The target is an ATPase AAA-type core domain-containing protein: MIGFLPVARRISPTAMSVMRNGVIMPEPIQDKIRDAIKQSEGLYHRLVLLVGENGSGKTTAIRDAAHALDADVINVNLALSTKLLELTAKQRALRLAELLGEVVENSAPVALLDNTEILFDHNLQQDPLRLLQSMSRNRCVVVSWNGTIRDNKLTYAEAGHPEYRRYDLTETLVVEIRQSIATGPVHWVRSA

The starting design is a 63-residue minibinder: DEEEKKKFMLRVLRRLLKKMDDDDDEDDEKNKKIRKLMENLKPALINDPPEAMKKLRELLKLF

Predicted starting complex, target first:
């Protein structure tokens, strides 16, 4: 069960394209998210990352997924700042995982997280991906992630940014979100 | 400790301000409350940290 998962940015076969009435139709992003949530049920860490750059539509996508699930989107910056505000720097670093768990404790069966920049604050001294993985043992966690897939690695932010991070693509489902190009070859429809 | 708390409050404000800039269709009444609290919060960060904390808690409730 815990073995190496092939490529963390795995997209279900139905996410590539569908032929209908003789026209190739791109699969809607919401179907990709639903498929990823379903696939996560068989994983040790039930984490789904919606990966895209600023302005790619991540907030709209996660809001629409929450609506379809009759659930709320959690603003992590807001929820964690409220809990961390009066703590010392040492207390914030020591209690971040506990407090993040409290933020999502009523979110079942799926927790939907947006606005997660606070997790990448170096002063909190935590690895955001490991935090998200650890909290996804008991429920599916869907997270908007400001970054890209580059050279088969997951990045957060850009090189040179103080909070820049790089991760190997293992044990995590990824749905890439990017704006379509108006006209392109048929094979480009496969990009997420 | 006191300086660290001020720096943390500033990072919280920066993240809140970024979200405000992203909300183009927001009602002016909410934004007016937010701007007023921000205007009062800045001097309190220097002169009255407990009051700055109180104002920041009020600001977080508006989001």
């Amino acid at each position: 069960m815990i073995g190496f998962l092939p490529v963390a940015r795995r997209i279900s076969p139905t996410a590539m394209s569908v032929m209908r009435n003789g026209v190739i139709m791109p699969e809607p992003i919401q179907d990709k998210i639903r498929d990823a949530i379903k696939q996560s049920e068989g994983l040790y860490h039930r984490l789904v990352l919606l990966v895209g750059e600023n302005g790619s539509g991540k907030t709209t996508a996660i809001r629409d997924a929450a609506h379809a699930l009759d659930a709320d989107v959690i603003n992590v910056n807001l929820a964690l700042s409220t809990k961390l505000l009066e703590l010392t720097a040492k207390q914030r670093a020591l209690r971040l995982a506990e407090l993040l768990g409290e933020v999502v404790e009523n979110s079942a069966p799926v927790a939907l997280l947006d606005n997660t920049e606070i997790l990448f604050d170096h002063n909190l001294q935590q690895d955001p991906l490991r935090l998200l993985q650890s909290m996804s043992r008991n429920r599916c966690v869907v997270v908007s992630w400001n970054g890209t897939i580059r050279d088969n690695k997951l990045t957060y932010a850009e090189a040179g940014h103080p909070e820049y991070r790089r991760y190997d693509l293992t044990e995590t489902l990824v749905v890439e979100i990017r704006q379509s190009i108006a006209t392109g070859p048929v094979h480009w429809v496969r990009s997420a | 400790d006191e300086e660290e708390k001020k720096k943390f409050m500033l990072r919280v404000l920066r993240r809140l301000l970024k979200k405000m800039d992203d909300d183009d269709d927001e009602d002016d009444e909410k934004n007016k409350k937010i701007r007023k609290l921000m205007e009062n919060l800045k001097p309190a960060l220097i002169n009255d940290p407990p009051e700055a904390m109180k104002k920041l808690r009020e600001l977080l409730k508006l989001f």

The site is largely helical. The target offers a mostly greasy patch at L78, S81, L84, L85 and I118, along with the acidic E86, E117, D121 and E163 and the basic R63 and R92. The binder meets it with its first and third helices and its terminal F63. Structures and outcomes here are all computed, so a prediction, never an assay, settles each round.

If only predicted gains in binding count, does F8N with R57H qualify? It doesn't; predicted binding falls steeply. The binder's F8 lies against the target's L84, L85 and R92, and its R57 forms a salt bridge with E86. Asparagine is small and polar and histidine mostly uncharged, so either could be at fault, but the variant has no reliable placement to inspect.

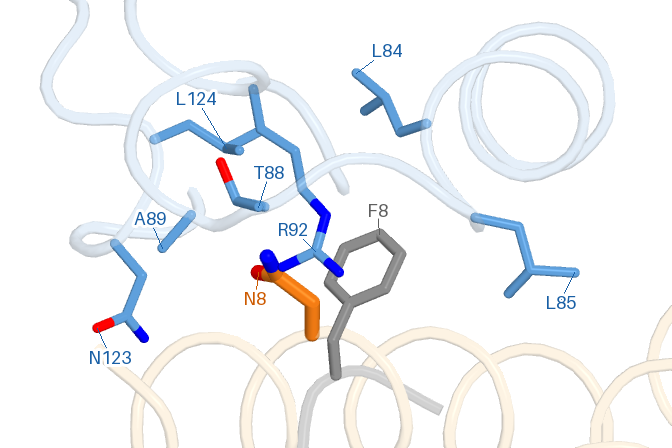
F8N laid onto the earlier pose near the target's L84, L85 and R92, with the old side chain gray, the new one orange and the target's residues blue. Throughout, dashed lines are the polar contacts of just the one model drawn; some don't hold up in repeat predictions, and the text doesn't count them.

Is the variant with F8L and V12D predicted to bind worse than the running best? Yes, far worse, and its position is uncertain. Leucine keeps binder position 8 greasy but drops the ring, while aspartate puts a charge where V12 rests on the target's S81. Burying that charge is probably costly, though the two replacements cannot be separated.

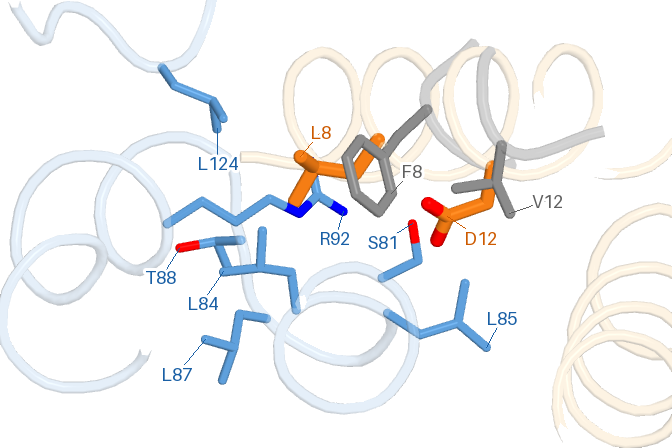
F8L and V12D laid onto the earlier pose, with the target's S81, L84, L85 and R92.

Do V12I and R15W leave predicted binding intact? Yes, and they improve it greatly, making this the running best. The binder's I12 still sits on the target's S81. W15 gives up arginine's salt bridge to D121, keeps I118 and adds N77 and E117, so a broad ring may cover this surface better. Elsewhere the binder's R11 gains a salt bridge to E163, L16 reaches L78, and F8 shifts from L85 to I118, while L60 leaves L78.

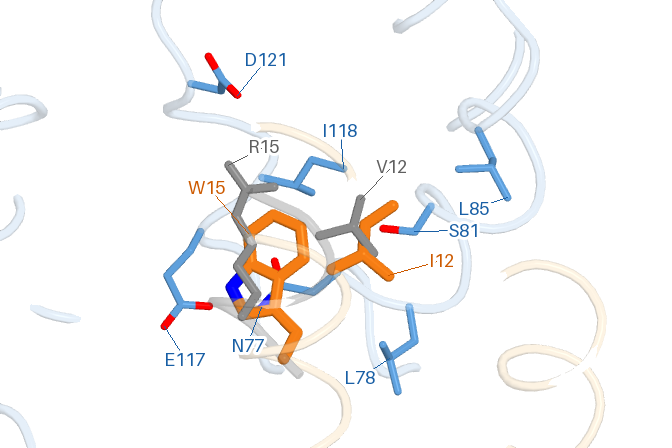
V12I and R15W, with the target's N77, S81, E117, I118 and D121.

Can anyone say whether R11Y with R57I raises predicted affinity? No gain here: it drops sharply. The binder's R11 pairs with the target's D121 and E163, and its R57 with E86. No dependable complex emerges, but removing two positive charges that face acids is a likely cause.

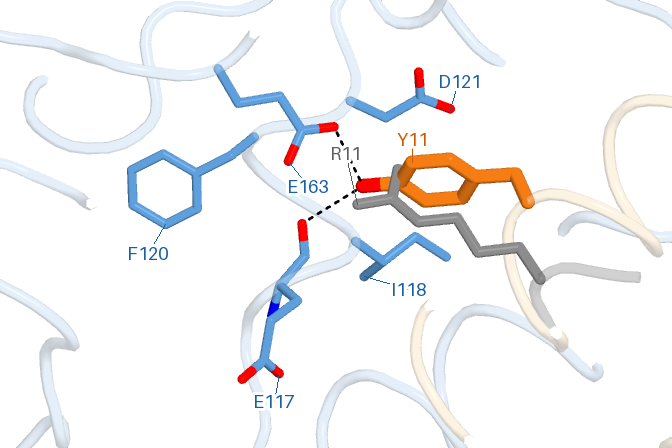
R11Y, with the target's E117, D121 and E163.

What is the predicted effect of K5E and K19M on binding? Decline. The binder's E5, previously a lysine without steady contact, bridges to the target's R92, but its E4 loses that same bridge and hydrogen-bonds to N123 instead. M19 removes a positive charge near the target's R63, yet only grazes N75 and L78, where lysine lay against L78. The binder's L16 also leaves L78. Perhaps the lost packing outweighs the charge relief and the new contacts of binder F8 and I12 with L85.

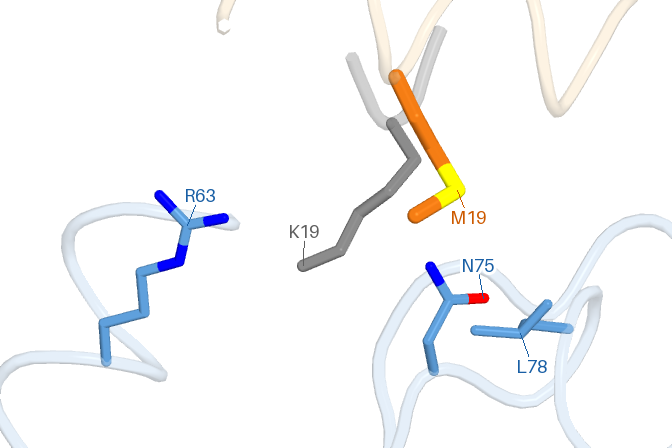
K19M, with the target's R63, N75 and L78.

Would one expect E4N with L60I to bind less well than the running best? Yes, much weaker binding is predicted. The binder's N4 merely brushes the target's A89 and R92, with no charge for the salt bridge. I60 loses leucine's hold on S81 and scarcely reaches L78 and T82, suggesting that shape matters even between isomers. Either loss could be responsible.

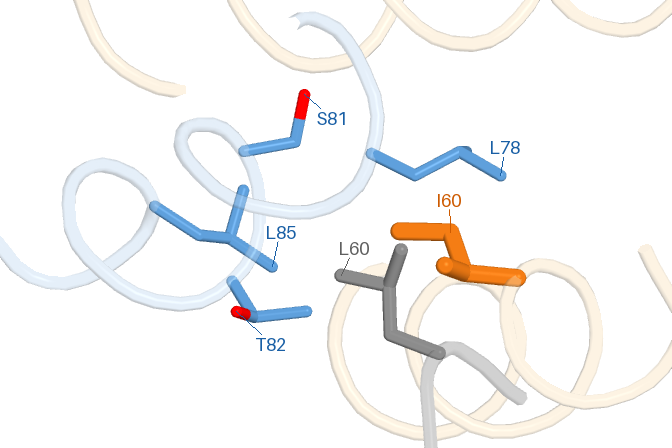
L60I, with the target's L78, S81 and T82.

Does R11K with W15Y earn a place by improving predicted binding? It doesn't; the prediction is about flat, and the running best stands. The binder's K11 keeps both bridges, to the target's D121 and E163. Y15 keeps N77 and I118, loses E117 and hydrogen-bonds to the backbone of I118. Another cation and another aromatic ring apparently do much the same jobs.

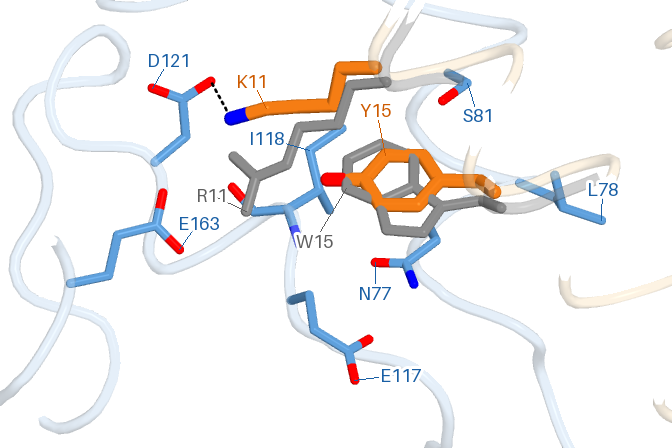
R11K and W15Y, with the target's N77, I118, D121 and E163.

Are I12N and W15N worse for predicted binding? Yes, by a wide margin, leaving no trustworthy pose. Small amides replace the binder's isoleucine on the target's S81 and its ring across N77, E117 and I118. They probably cover too little surface and prefer water to burial.

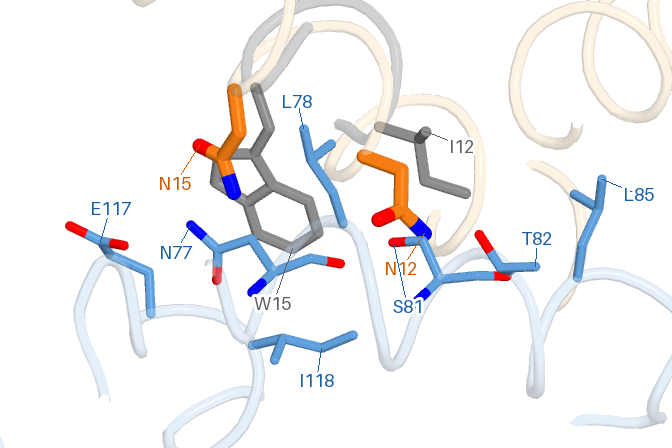
I12N and W15N laid onto the earlier pose, with the target's N77, S81, E117 and I118.

Does predicted binding survive L16V and D24P? Yes, and it improves, so both join the running best. The binder's V16 only skims the target's L78, which leucine pressed against, and loop position 24 has no steady contact before or after. The contacts don't explain this gain. Proline may stiffen the loop, but that is conjecture.

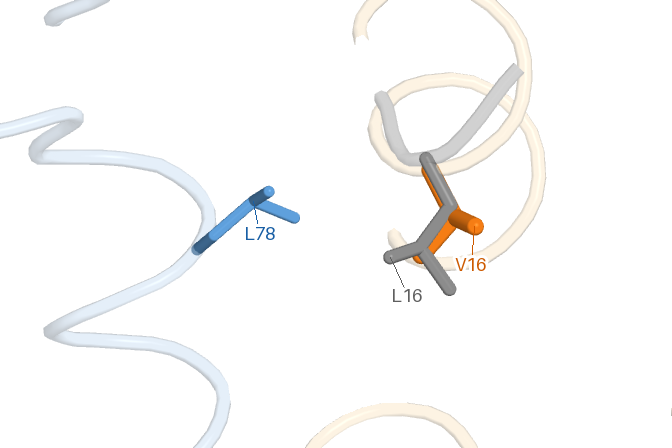
L16V, with the target's L78.

Who can tell me whether L60H with F63I improves predicted affinity? It does not; it falls a long way, and the placement becomes unreliable. The binder's L60 rests on the target's S81 and its F63 on L78. A polar ring in place of leucine, or a smaller side chain in place of phenylalanine, plausibly loosens this end of the interface.

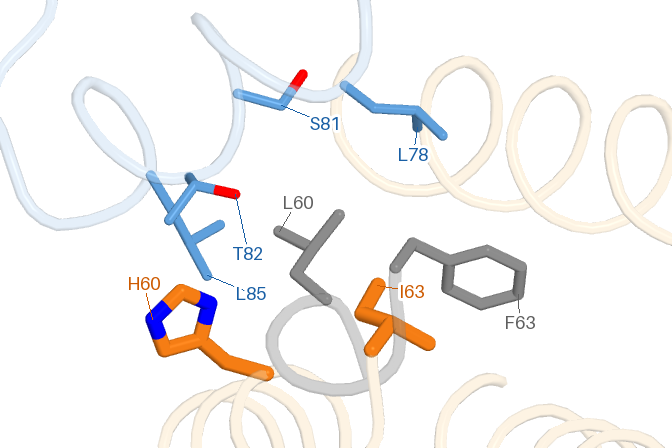
L60H and F63I laid onto the earlier pose, with the target's L78, S81 and T82.

What verdict describes the predicted change in binding from R11K and P49V? Negligible, so neither is kept. The binder's lysine again bridges the target's D121 and E163, and position 49, in the third helix, has no steady contact as proline or valine.

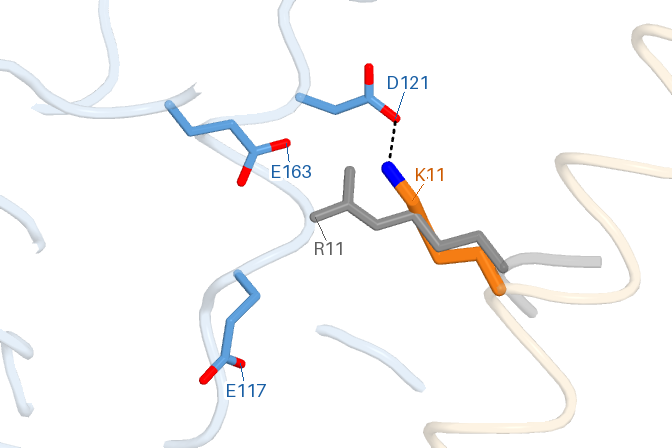
R11K, with the target's E117, D121 and E163.

Should we anticipate weaker binding from L17G with D22Q? No, comparable binding is predicted, and the running best is unchanged. Neither L17 nor D22, in the binder's first helix, holds the target steadily. G17 stays clear, Q22 just reaches the target's N115, and the binder's K18 gains a salt bridge to E117. An extra bridge evidently need not bring a net gain.

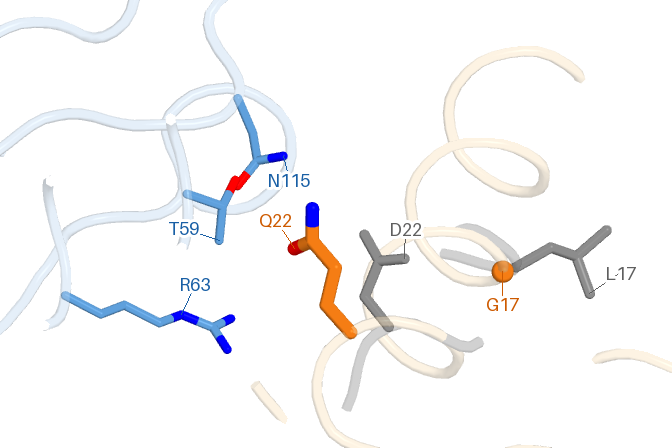
L17G and D22Q, with the target's T59, R63 and N115.

With a predicted improvement as the price of entry, does R11K with E39A get in? It doesn't; the prediction hardly moves. The binder's K11 preserves the bridges to the target's D121 and E163, and position 39, in the second helix, makes no steady contact either way. Charge seems to matter more at binder position 11 than which cation supplies it.

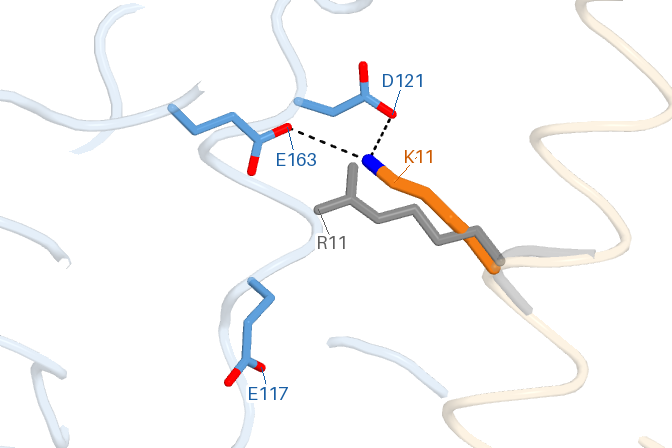
R11K, with the target's E117, D121 and E163.

Is the variant with L45A and K55I predicted to bind worse than the running best? Yes, far worse, with no credible docking. Neither L45, in the binder's second helix, nor K55, in its third, steadily touches the target, so the contacts offer no explanation. The replacements may disturb the binder's own fold.

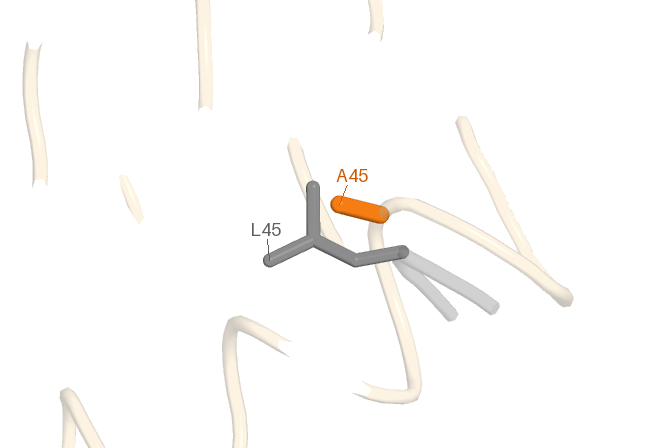
L45A, with no target residue close enough to be drawn.

Do I12V and M53R leave predicted binding intact? Yes, essentially untouched, and they are not carried forward. The binder's V12 still meets the target's S81. R53 lies along L85 and E86 as methionine does, and adds a salt bridge to E86. Arginine's long stem can presumably stand in for methionine.

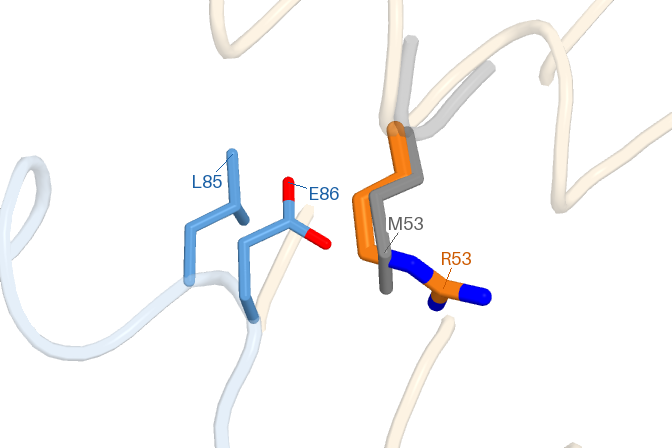
M53R, with the target's L85 and E86.

Could someone say whether I12N with K18S lifts predicted affinity? No, it plunges, and the binder finds no convincing position. Its K18 has only a glancing contact with the target's N115, whereas I12 sits on S81. Suspicion falls on N12, since every variant with a polar residue there fares badly, though each carries a second replacement.

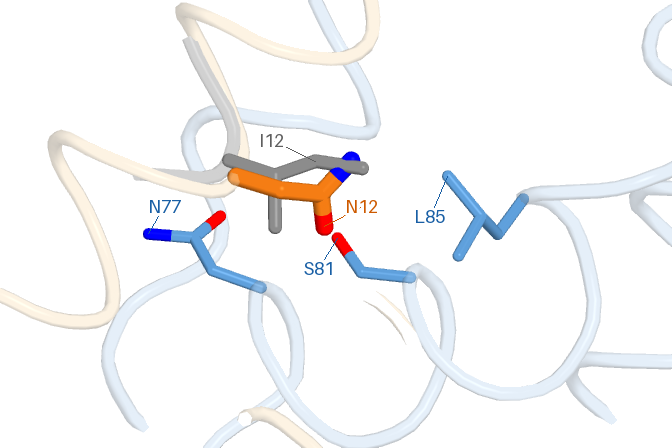
I12N laid onto the earlier pose, with the target's N77, S81 and L85.

The overall best carries V12I, R15W, L16V and D24P, and is predicted to bind far better than the start, with a confidently modelled interface: DEEEKKKFMLRILRWVLKKMDDDPDEDDEKNKKIRKLMENLKPALINDPPEAMKKLRELLKLF

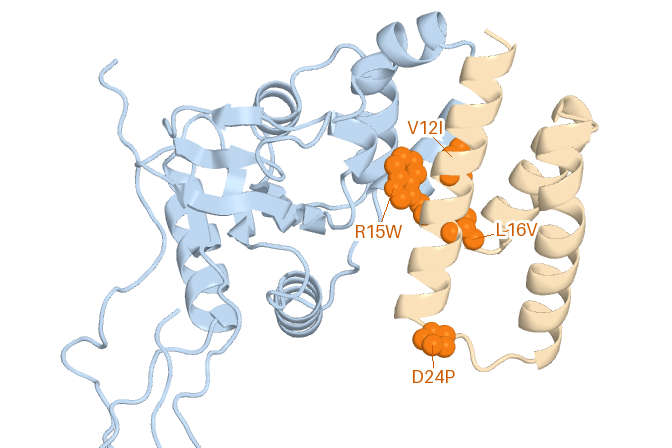
The final complex, with the target pale blue, the binder pale orange and side chains that differ from the start as orange spheres.

What does this target want from a binder? The predictions favor a nonpolar core on the first helix: F8 against the target's L84, R92 and I118, isoleucine or valine at 12 on S81, and tryptophan or tyrosine at 15 over N77 and I118. At the binder's other end, they favor L56 and a long side chain at 53 on the target's L85, L60 on S81, and F63 on L78, which the binder's K19 also covers.

Around that core they favor complementary charges: binder E4 for the target's R92, arginine or lysine at 11 for D121 and E163, and R57 for E86. The best design also pairs its D23 with the target's R63. Because replacements come in pairs, single positions remain uncertain, but the predictions argue against putting small polar residues in the core, stripping those charges, or assuming that residues away from the target, such as the binder's L45 and K55, are free to change.